A tryptophan, set on a strand among smaller nonpolar side chains, is the most distinctive residue of this binding site. The target is a nuclear transport factor 2 family protein from a Chloroflexota bacterium, and the site also takes in a polar loop and a helix studded with charges. The binder is a nanobody, and residues are numbered sequentially along each chain, without an antibody numbering scheme. All structures and binding outcomes here are computational estimates, and none has been measured.

Target sequence: MPIDEQELIDLQNDWMDAWQRQDRARLEVILAPEFTLTSARTDQLVDRAEWLRLLDAVKAESFAYSEFRIDVFGDAAVVRSRLTQVATVGDQRWDATFALTDVWIRRHGRWQVVARHSSNPPSQAFTD

Starting nanobody: QVQLQESGGGLVQPGGSLRLSCAASGRTYSGFAEGWFRQAPGKGREFVASINLGNGKTDYTDSVKGRFTISRDNAKNTMYLQMNNLKPEDTATYYCARIFLLYGYSYEEAVTHWGQGTQVTVSS

Folding the sequences together gives this model.
């Protein structure tokens, strides 16, 4: 596996592990200042500050990545994956799988994530 | 801890109006919505309306479009549902809810906190 691809896989895991530990200092290293997130249920961009505030509301219990596809274009990368996540918000717990696209930029010798989009995969089974 | 308290339910004649309120405690986040669900006797709970806490965009189930309006006073941390032209079919217990928008399933599955409910009865 190319060195950049392995580094990006490691950073994807470090990101979720830091979220699980609520390690704000590490998250501020991984997330670019320009970071935004979109998801299937909102057309609002959630920016870095707003995403970091979710540490107070969402408790990540476990996660696992699978099905990585990583395309590196010099100092830019597109990382596609599936993320199975167990998390709690208030009294609700979910165990869900998301299809993800993450865009990473390398600046000053390190990769930072600049965008995430999360959606439900078409074949994922959910209870309505 | 987030707590949600509904008020404003009651008995009203068909064609009448009611305004429901939902007072929230705790912090609000742009990755969440607040909304209203309702449950008629012997039926499941159904989505009625929501308002995105980040951008203020609203969503409604088809049967209430044009009759119900959701709004929020952020300074009071209170959400409202203005219900006009009420019909007997609107009779239900109405629940306010906080909804996590970054969880991409149904609205009901994404609810993180429920209120206790307020009764709306539309009868002549």
């Amino acid at each position: 596996m190319p060195i950049d691809e392995q580094e990006l896989i490691d950073l994807q895991n470090d990101w979720m592990d830091a979220w699980q530990r609520q390690d704000r200092a590490r998250l501020e290293v991984i997330l670019a200042p320009e970071f935004t997130l979109t998801s299937a249920r909102t057309d609002q961009l959630v920016d870095r500050a707003e995403w970091l505030r979710l540490l107070d509301a969402v408790k990540a219990e476990s996660f696992a990545y699978s099905e990585f596809r990583i395309d590196v274009f010099g100092d830019a990368a597109v990382v596609r994956s599936r993320l199975t996540q167990v998390a709690t918000v208030g009294d609700q717990r979910w165990d869900a799988t998301f299809a993800l696209t993450d865009v990473w930029i390398r600046r000053h010798g390190r990769w930072q994530v600049v965008a995430r989009h999360s959606s439900n995969p078409p074949s994922q089974a959910f209870t309505d | 801890q987030v707590q949600l308290q509904e008020s404003g339910g009651g008995l009203v004649q068909p064609g009448g109006s009611l305004r429901l309120s939902c007072a929230a405690s705790g912090r609000t986040y742009s990755g969440f919505a607040e909304g209203w669900f309702r449950q008629a006797p012997g039926k499941g709970r159904e989505f009625v309306a929501s308002i995105n806490l980040g951008n203020g965009k609203t969503d409604y189930t088809d049967s209430v479009k044009g009759r119900f309006t959701i709004s929020r006073d952020n300074a009071k941390n209170t959400m409202y549902l203005q219900m006009n032209n009420l019909k007997p079919e609107d009779t239900a217990t109405y629940y306010c809810a906080r909804i996590f928008l970054l969880y991409g399933y149904s609205y009901e599955e994404a609810v993180t906190h429920w209120g206790q409910g307020t009764q709306v009865t539309v009868s002549s």

At the start, the tryptophan, target Trp94, meets Phe100 and Tyr103 of the nanobody's third binding loop, CDR3. In CDR1, Tyr29 and Ser30 lie along the target helix that carries Glu50 and Arg53. CDR2 faces the polar loop, where binder Lys57 forms a salt bridge with target Asp43. Each step makes swaps in the working design, the highest-ranking nanobody up to that point.

The first step combines p.Gly54Lys in CDR2 with p.Thr112Ile in CDR3, and the variant ranks higher. The glycine only grazes target Gln44, whereas lysine lies against it, hydrogen-bonds to the backbone of target Leu45 and forms a salt bridge with target Glu50. Isoleucine keeps threonine's contact with target Val89, adds target Gln92 and bonds backbone to backbone with target Asp91. Charge pairing and broader packing could each help, and together they apparently outweigh contacts lost by binder Thr28 and Phe32. Both swaps enter the working design.

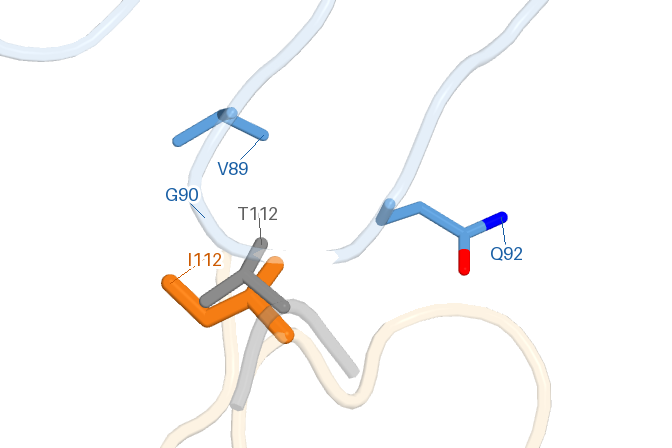
The p.Thr112Ile swap beside target Val89, Gly90 and Gln92, with the old side chain gray, the new one orange and target residues blue. Dashes in these pictures mark polar contacts in a single prediction; the discussion ignores those that don't recur across predictions.

Next come p.Tyr103Leu and p.Tyr105Ser in CDR3, which leave the ranking about level. Leucine still touches target Trp94 but no longer reaches Phe98. Serine retains the backbone hydrogen bond to target Arg41 while giving up the ring's contacts with target Asn120, Pro121 and Gln124. Neither ring seems indispensable, although new contacts from binder Phe100 and Glu109 may offset the losses. The working design is unchanged.

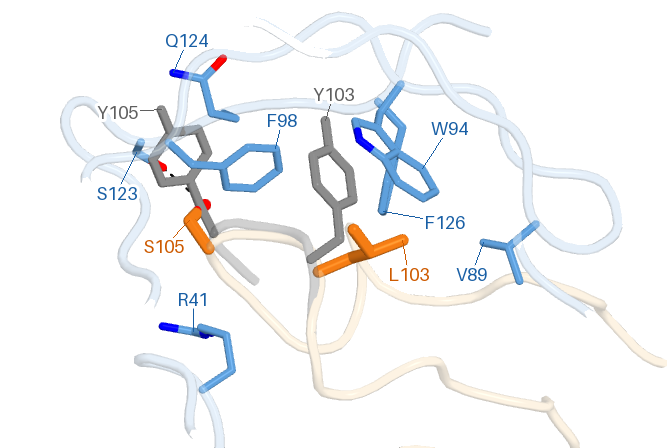
The p.Tyr103Leu and p.Tyr105Ser swaps with target Arg41, Trp94, Phe98 and Gln124.

With p.Leu102Ala and p.Gly104Ser, also in CDR3, the nanobody ranks far lower. Beforehand, the leucine rests on target Leu37 and the glycine backbone bonds to target Asn120. The variant cannot be placed reliably on the target, so its contacts are unknown. Alanine offers less nonpolar surface, and serine may resist a backbone shape that glycine adopts easily, but either explanation is conjecture. Neither swap is kept.

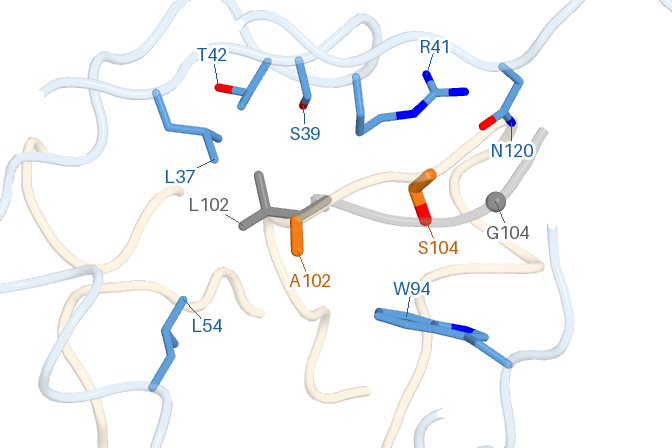
The p.Leu102Ala and p.Gly104Ser swaps among target Leu37, Arg41, Trp94 and Asn120.

Pairing p.Ser30Met in CDR1 with p.Phe100Ile in CDR3 is predicted to weaken binding greatly. In the working design, the serine hydrogen-bonds to target Glu50, and the phenylalanine sits against target Val58, Val89 and Trp94. No dependable complex emerges for the variant. Methionine lacks a hydroxyl, and the shorter, branched isoleucine may cover the hydrophobic patch less well than a flat ring. The pair is discarded with the blame unresolved.

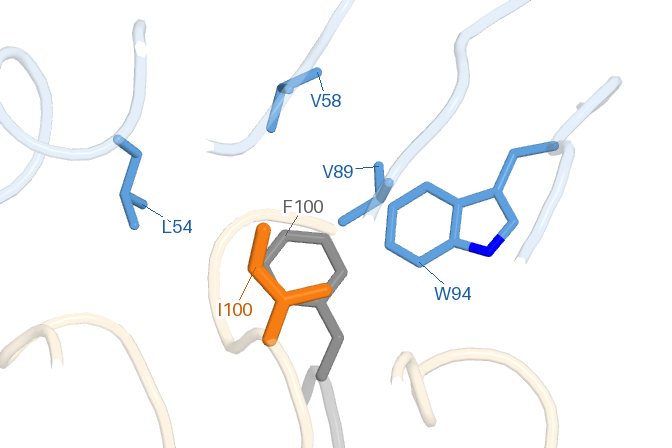
The p.Phe100Ile swap with target Leu54, Val58, Val89 and Trp94.

The CDR3 swaps p.Leu101Ile and p.Tyr103Phe together rank much lower. The original leucine contacts target Thr42 and the tyrosine lies on target Trp94 and Phe98, but the new binding geometry is too uncertain to read. Chemically the changes are modest: a branch moves closer to the backbone and a hydroxyl disappears. This suggests that fine details of shape or polarity matter in this part of the loop. Both original residues stay.

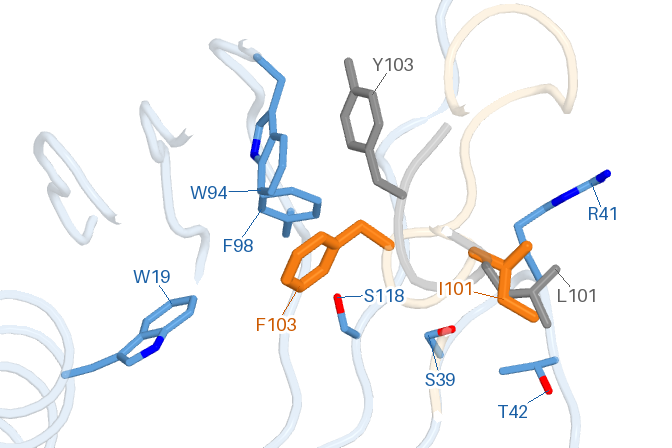
The p.Leu101Ile and p.Tyr103Phe swaps near target Ser39, Thr42, Trp94 and Phe98.

A step with p.Arg27Tyr in CDR1 and p.Tyr103Thr in CDR3 ranks far below the working design. The arginine sits close to target Arg53, so removing its like charge might seem helpful. Threonine, however, is small and polar, and probably a poor substitute for a ring against target Trp94 and Phe98. Without a trustworthy model of the complex the effects cannot be traced, and both swaps are dropped.

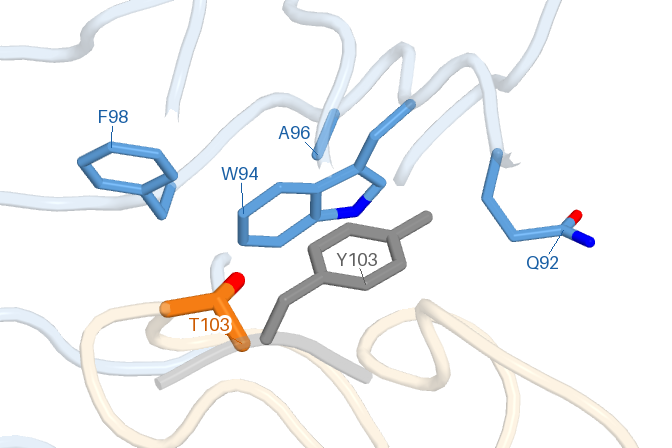
The p.Tyr103Thr swap with target Gln92, Trp94, Ala96 and Phe98.

Introducing p.Gly31Leu in CDR1 and p.Asn52Asp in CDR2 is predicted to strengthen binding greatly. Where glycine scarcely meets target Gln44, leucine makes a backbone hydrogen bond to it and settles against target Val46. Aspartate keeps asparagine's hydrogen bond to target Gln44, packs against that residue and also bonds to target Thr42. Elsewhere, binder Ser30 gains contact with target Val46, while binder Leu102 leaves target Leu37. Covering the valine and fitting the polar loop more closely are both plausible sources of the gain. The pair is carried forward.

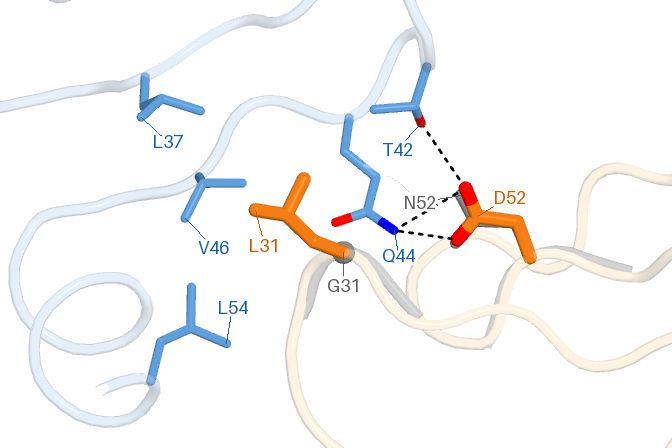
The p.Gly31Leu and p.Asn52Asp swaps beside target Thr42, Gln44 and Val46.

When CDR3 receives p.Phe100Asp and p.Ile112Val, the variant ranks much lower. Both original side chains touch target Val89 and Trp94, and no reliable arrangement is found for their replacements. Burying a carboxylate in this nonpolar patch would probably be costly, and valine trims further surface from the same region. The working design keeps its phenylalanine and isoleucine.

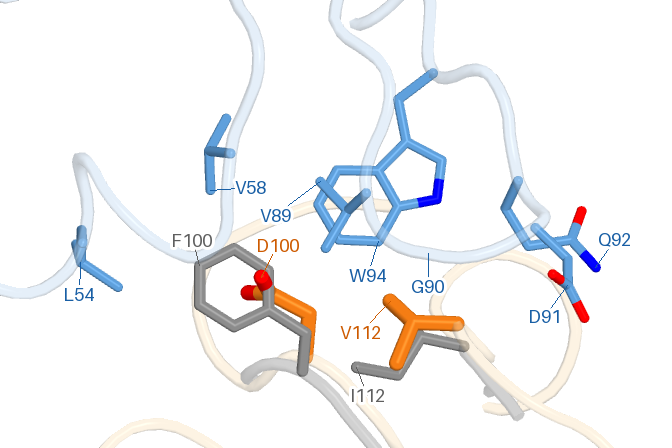
The p.Phe100Asp and p.Ile112Val swaps with target Val58, Val89, Gln92 and Trp94.

The reversion p.Asp52Asn in CDR2, made with p.Tyr105Met in CDR3, ranks about the same. Asparagine now only brushes target Thr42 and Gln44, where aspartate forms hydrogen bonds. Methionine preserves contact with target Asn120 but loses the bonds to target Arg41 and Pro121. These polar contacts seem to add little on balance, which hints, without proving, that binder Leu31 matters more than Asp52 in the earlier gain. Neither swap is adopted.

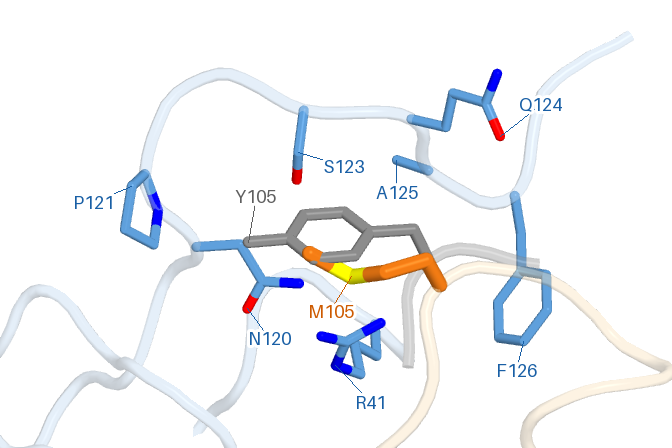
The p.Tyr105Met swap near target Arg41, Asn120, Pro121 and Gln124.

Together, p.Leu31Val in CDR1 and p.Tyr105Gln in CDR3 are predicted to weaken binding. Valine touches target Val46 and Leu54, but the backbone bond to target Gln44 passes to binder Ser30. Glutamine makes only glancing contact with target Arg41 and Asn120, which tyrosine engages directly, and neighboring binder Gly104 loses its backbone bonds to them. Both loops appear to shift, so either swap could be responsible. The working design stands.

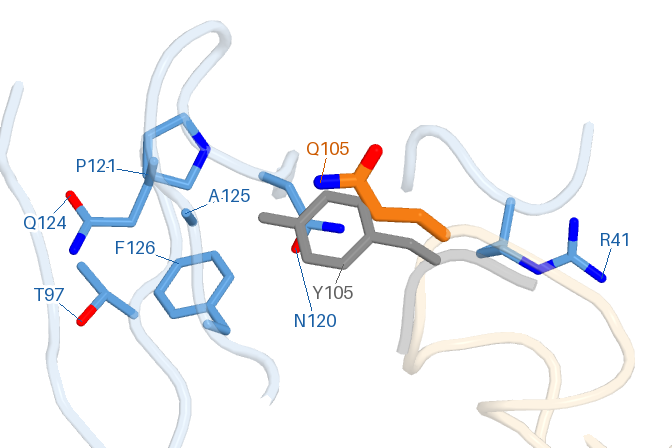
The p.Tyr105Gln swap with target Arg41, Asn120, Pro121 and Phe126.

On its own, p.Tyr105Asp in CDR3 ranks higher. Tyrosine's contacts with target Arg41, Asn120 and Pro121 give way to a faint touch on Arg41, and binder Gly104 and Ser106 also lose backbone bonding. The contacts therefore do not explain the improvement. A longer-range attraction between the carboxylate and the target arginine is possible, although no salt bridge is modelled. The aspartate joins the working design.

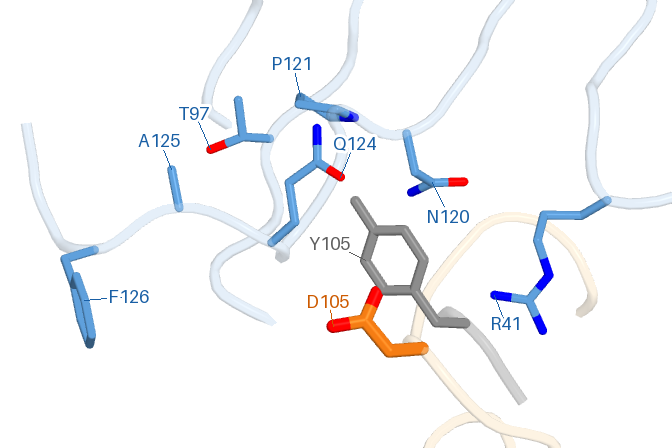
The p.Tyr105Asp swap beside target Arg41, Asn120, Pro121 and Gln124.

A variant bearing p.Leu101Phe and p.His113Asn, both in CDR3, ranks far lower. Phenylalanine lies against target Arg41 instead of leucine's partner, Thr42. Asparagine retains histidine's hydrogen bond to target Asp91 but not its packing against Gly90. In CDR1, Tyr29 loses its packing against target Leu54, as does Ser30 against target Val46 and Glu50, suggesting that the whole nanobody sits differently. The pair is set aside.

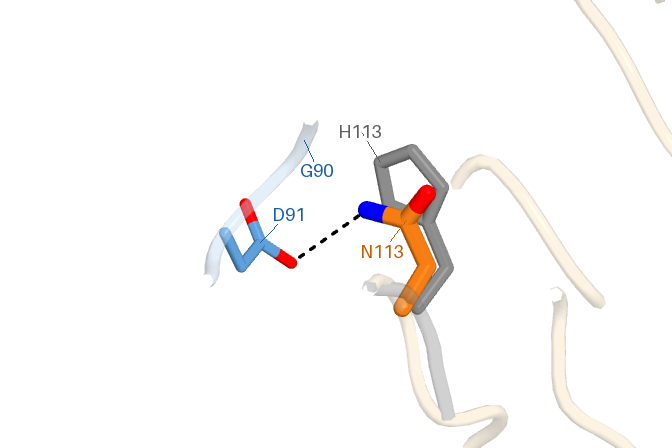
The p.His113Asn swap next to target Gly90 and Asp91.

Combining p.Leu101Phe with another CDR3 swap, p.Glu109Asp, is predicted to weaken binding sharply. Aspartate preserves glutamate's backbone bonds to target Gln92 and Trp94, as befits contacts that do not use the side chain. The phenylalanine again moves to target Arg41, and the same CDR1 packing disappears. Suspicion falls on the shared swap, and neither is retained.

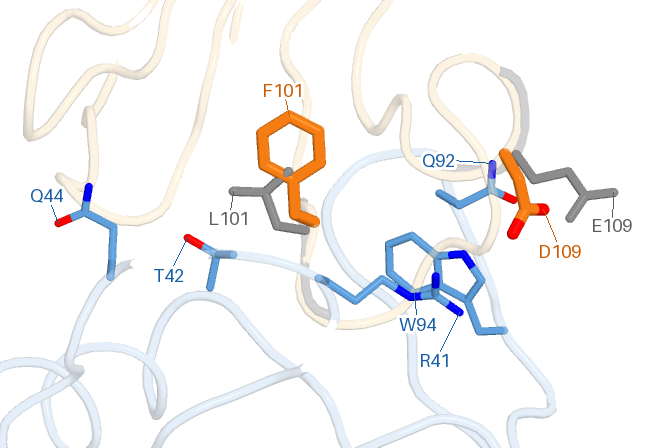
The p.Leu101Phe and p.Glu109Asp swaps with target Arg41, Thr42, Gln92 and Trp94.

In CDR2, p.Asp52Pro with p.Lys57Gln ranks much lower. Proline loses aspartate's hydrogen bond to target Gln44, and glutamine stays against target Asp43 but cannot form lysine's salt bridge. Binder Lys54 also loses its hold on target Gln44 and Leu45. A loop distorted by proline, the missing charge pair, or both could account for the fall. The working design remains as it is.

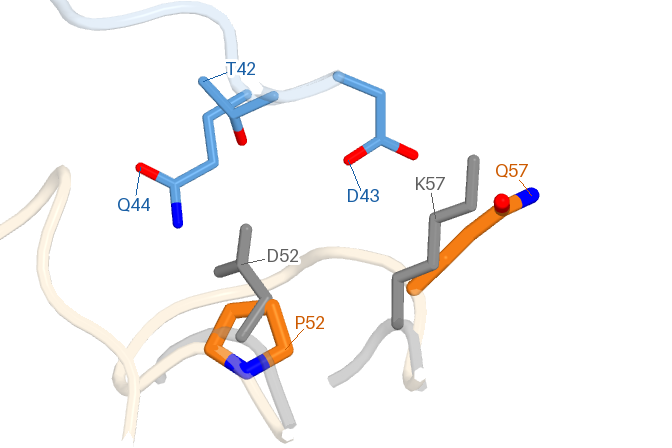
The p.Asp52Pro and p.Lys57Gln swaps beside target Thr42, Asp43 and Gln44.

The swaps p.Leu31Asp in CDR1 and p.Gly104Tyr in CDR3 are predicted to weaken binding severely. The leucine covers target Val46 and the glycine backbone bonds to target Arg41, while the variant yields no credible placement. A charge would be poorly suited to the valine, and a bulky ring may not fit where glycine lies close to the target. Neither swap goes forward.

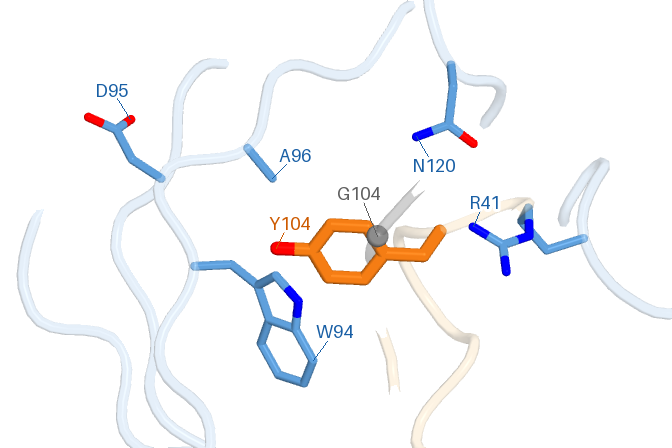
The p.Gly104Tyr swap, laid onto the earlier design's pose, with target Arg41, Trp94, Ala96 and Asn120.

Made alone in CDR3, p.Leu101Phe ranks far lower. Contact again shifts from target Thr42 to Arg41, and binder Tyr29 and Ser30 lose the same packing as before. A new backbone bond from binder Asp105 to target Arg41 does not compensate. This swap is thus sufficient for a large fall, possibly because the ring cannot occupy leucine's space and nudges CDR1 out of position. The leucine stays.

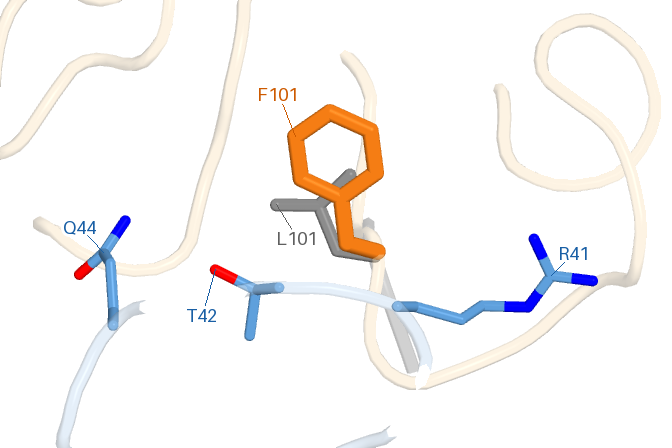
The p.Leu101Phe swap with target Arg41, Thr42 and Gln44.

The best design overall carries p.Gly31Leu, p.Asn52Asp, p.Gly54Lys, p.Tyr105Asp and p.Thr112Ile. It ranks far higher than the starting nanobody, and its interface is predicted with confidence.

Final nanobody: QVQLQESGGGLVQPGGSLRLSCAASGRTYSLFAEGWFRQAPGKGREFVASIDLKNGKTDYTDSVKGRFTISRDNAKNTMYLQMNNLKPEDTATYYCARIFLLYGDSYEEAVIHWGQGTQVTVSS

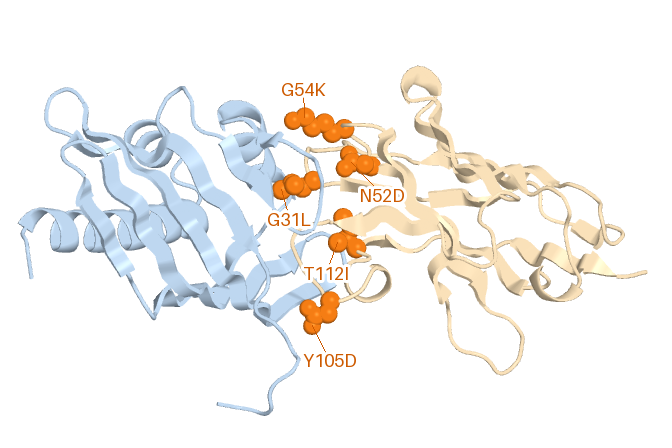
The whole final complex, with the target pale blue, the binder pale orange and side chains that differ from the start as orange spheres.

The predictions favor a binder that covers the target's hydrophobic patch around Val89 and Trp94 with large, mostly nonpolar side chains, here Phe100, Tyr103 and Ile112, while its backbone bonds to target Asp91, Gln92 and Trp94. In CDR1, they favor Leu31 over target Val46, with Tyr29 and Ser30 seated on the helix. In CDR2, they favor complementary polar groups: Lys54 opposite target Glu50, Lys57 opposite target Asp43, and aspartate or asparagine at position 52. Near target Arg41 and Thr42, the preferred binder residues are Leu101, Gly104 and Asp105, the last despite making little contact.

The clearest thing to avoid is phenylalanine at binder position 101. Evidence from paired swaps also cautions against acidic residues at binder positions 31 and 100, proline at 52, threonine at 103 and added bulk at 104.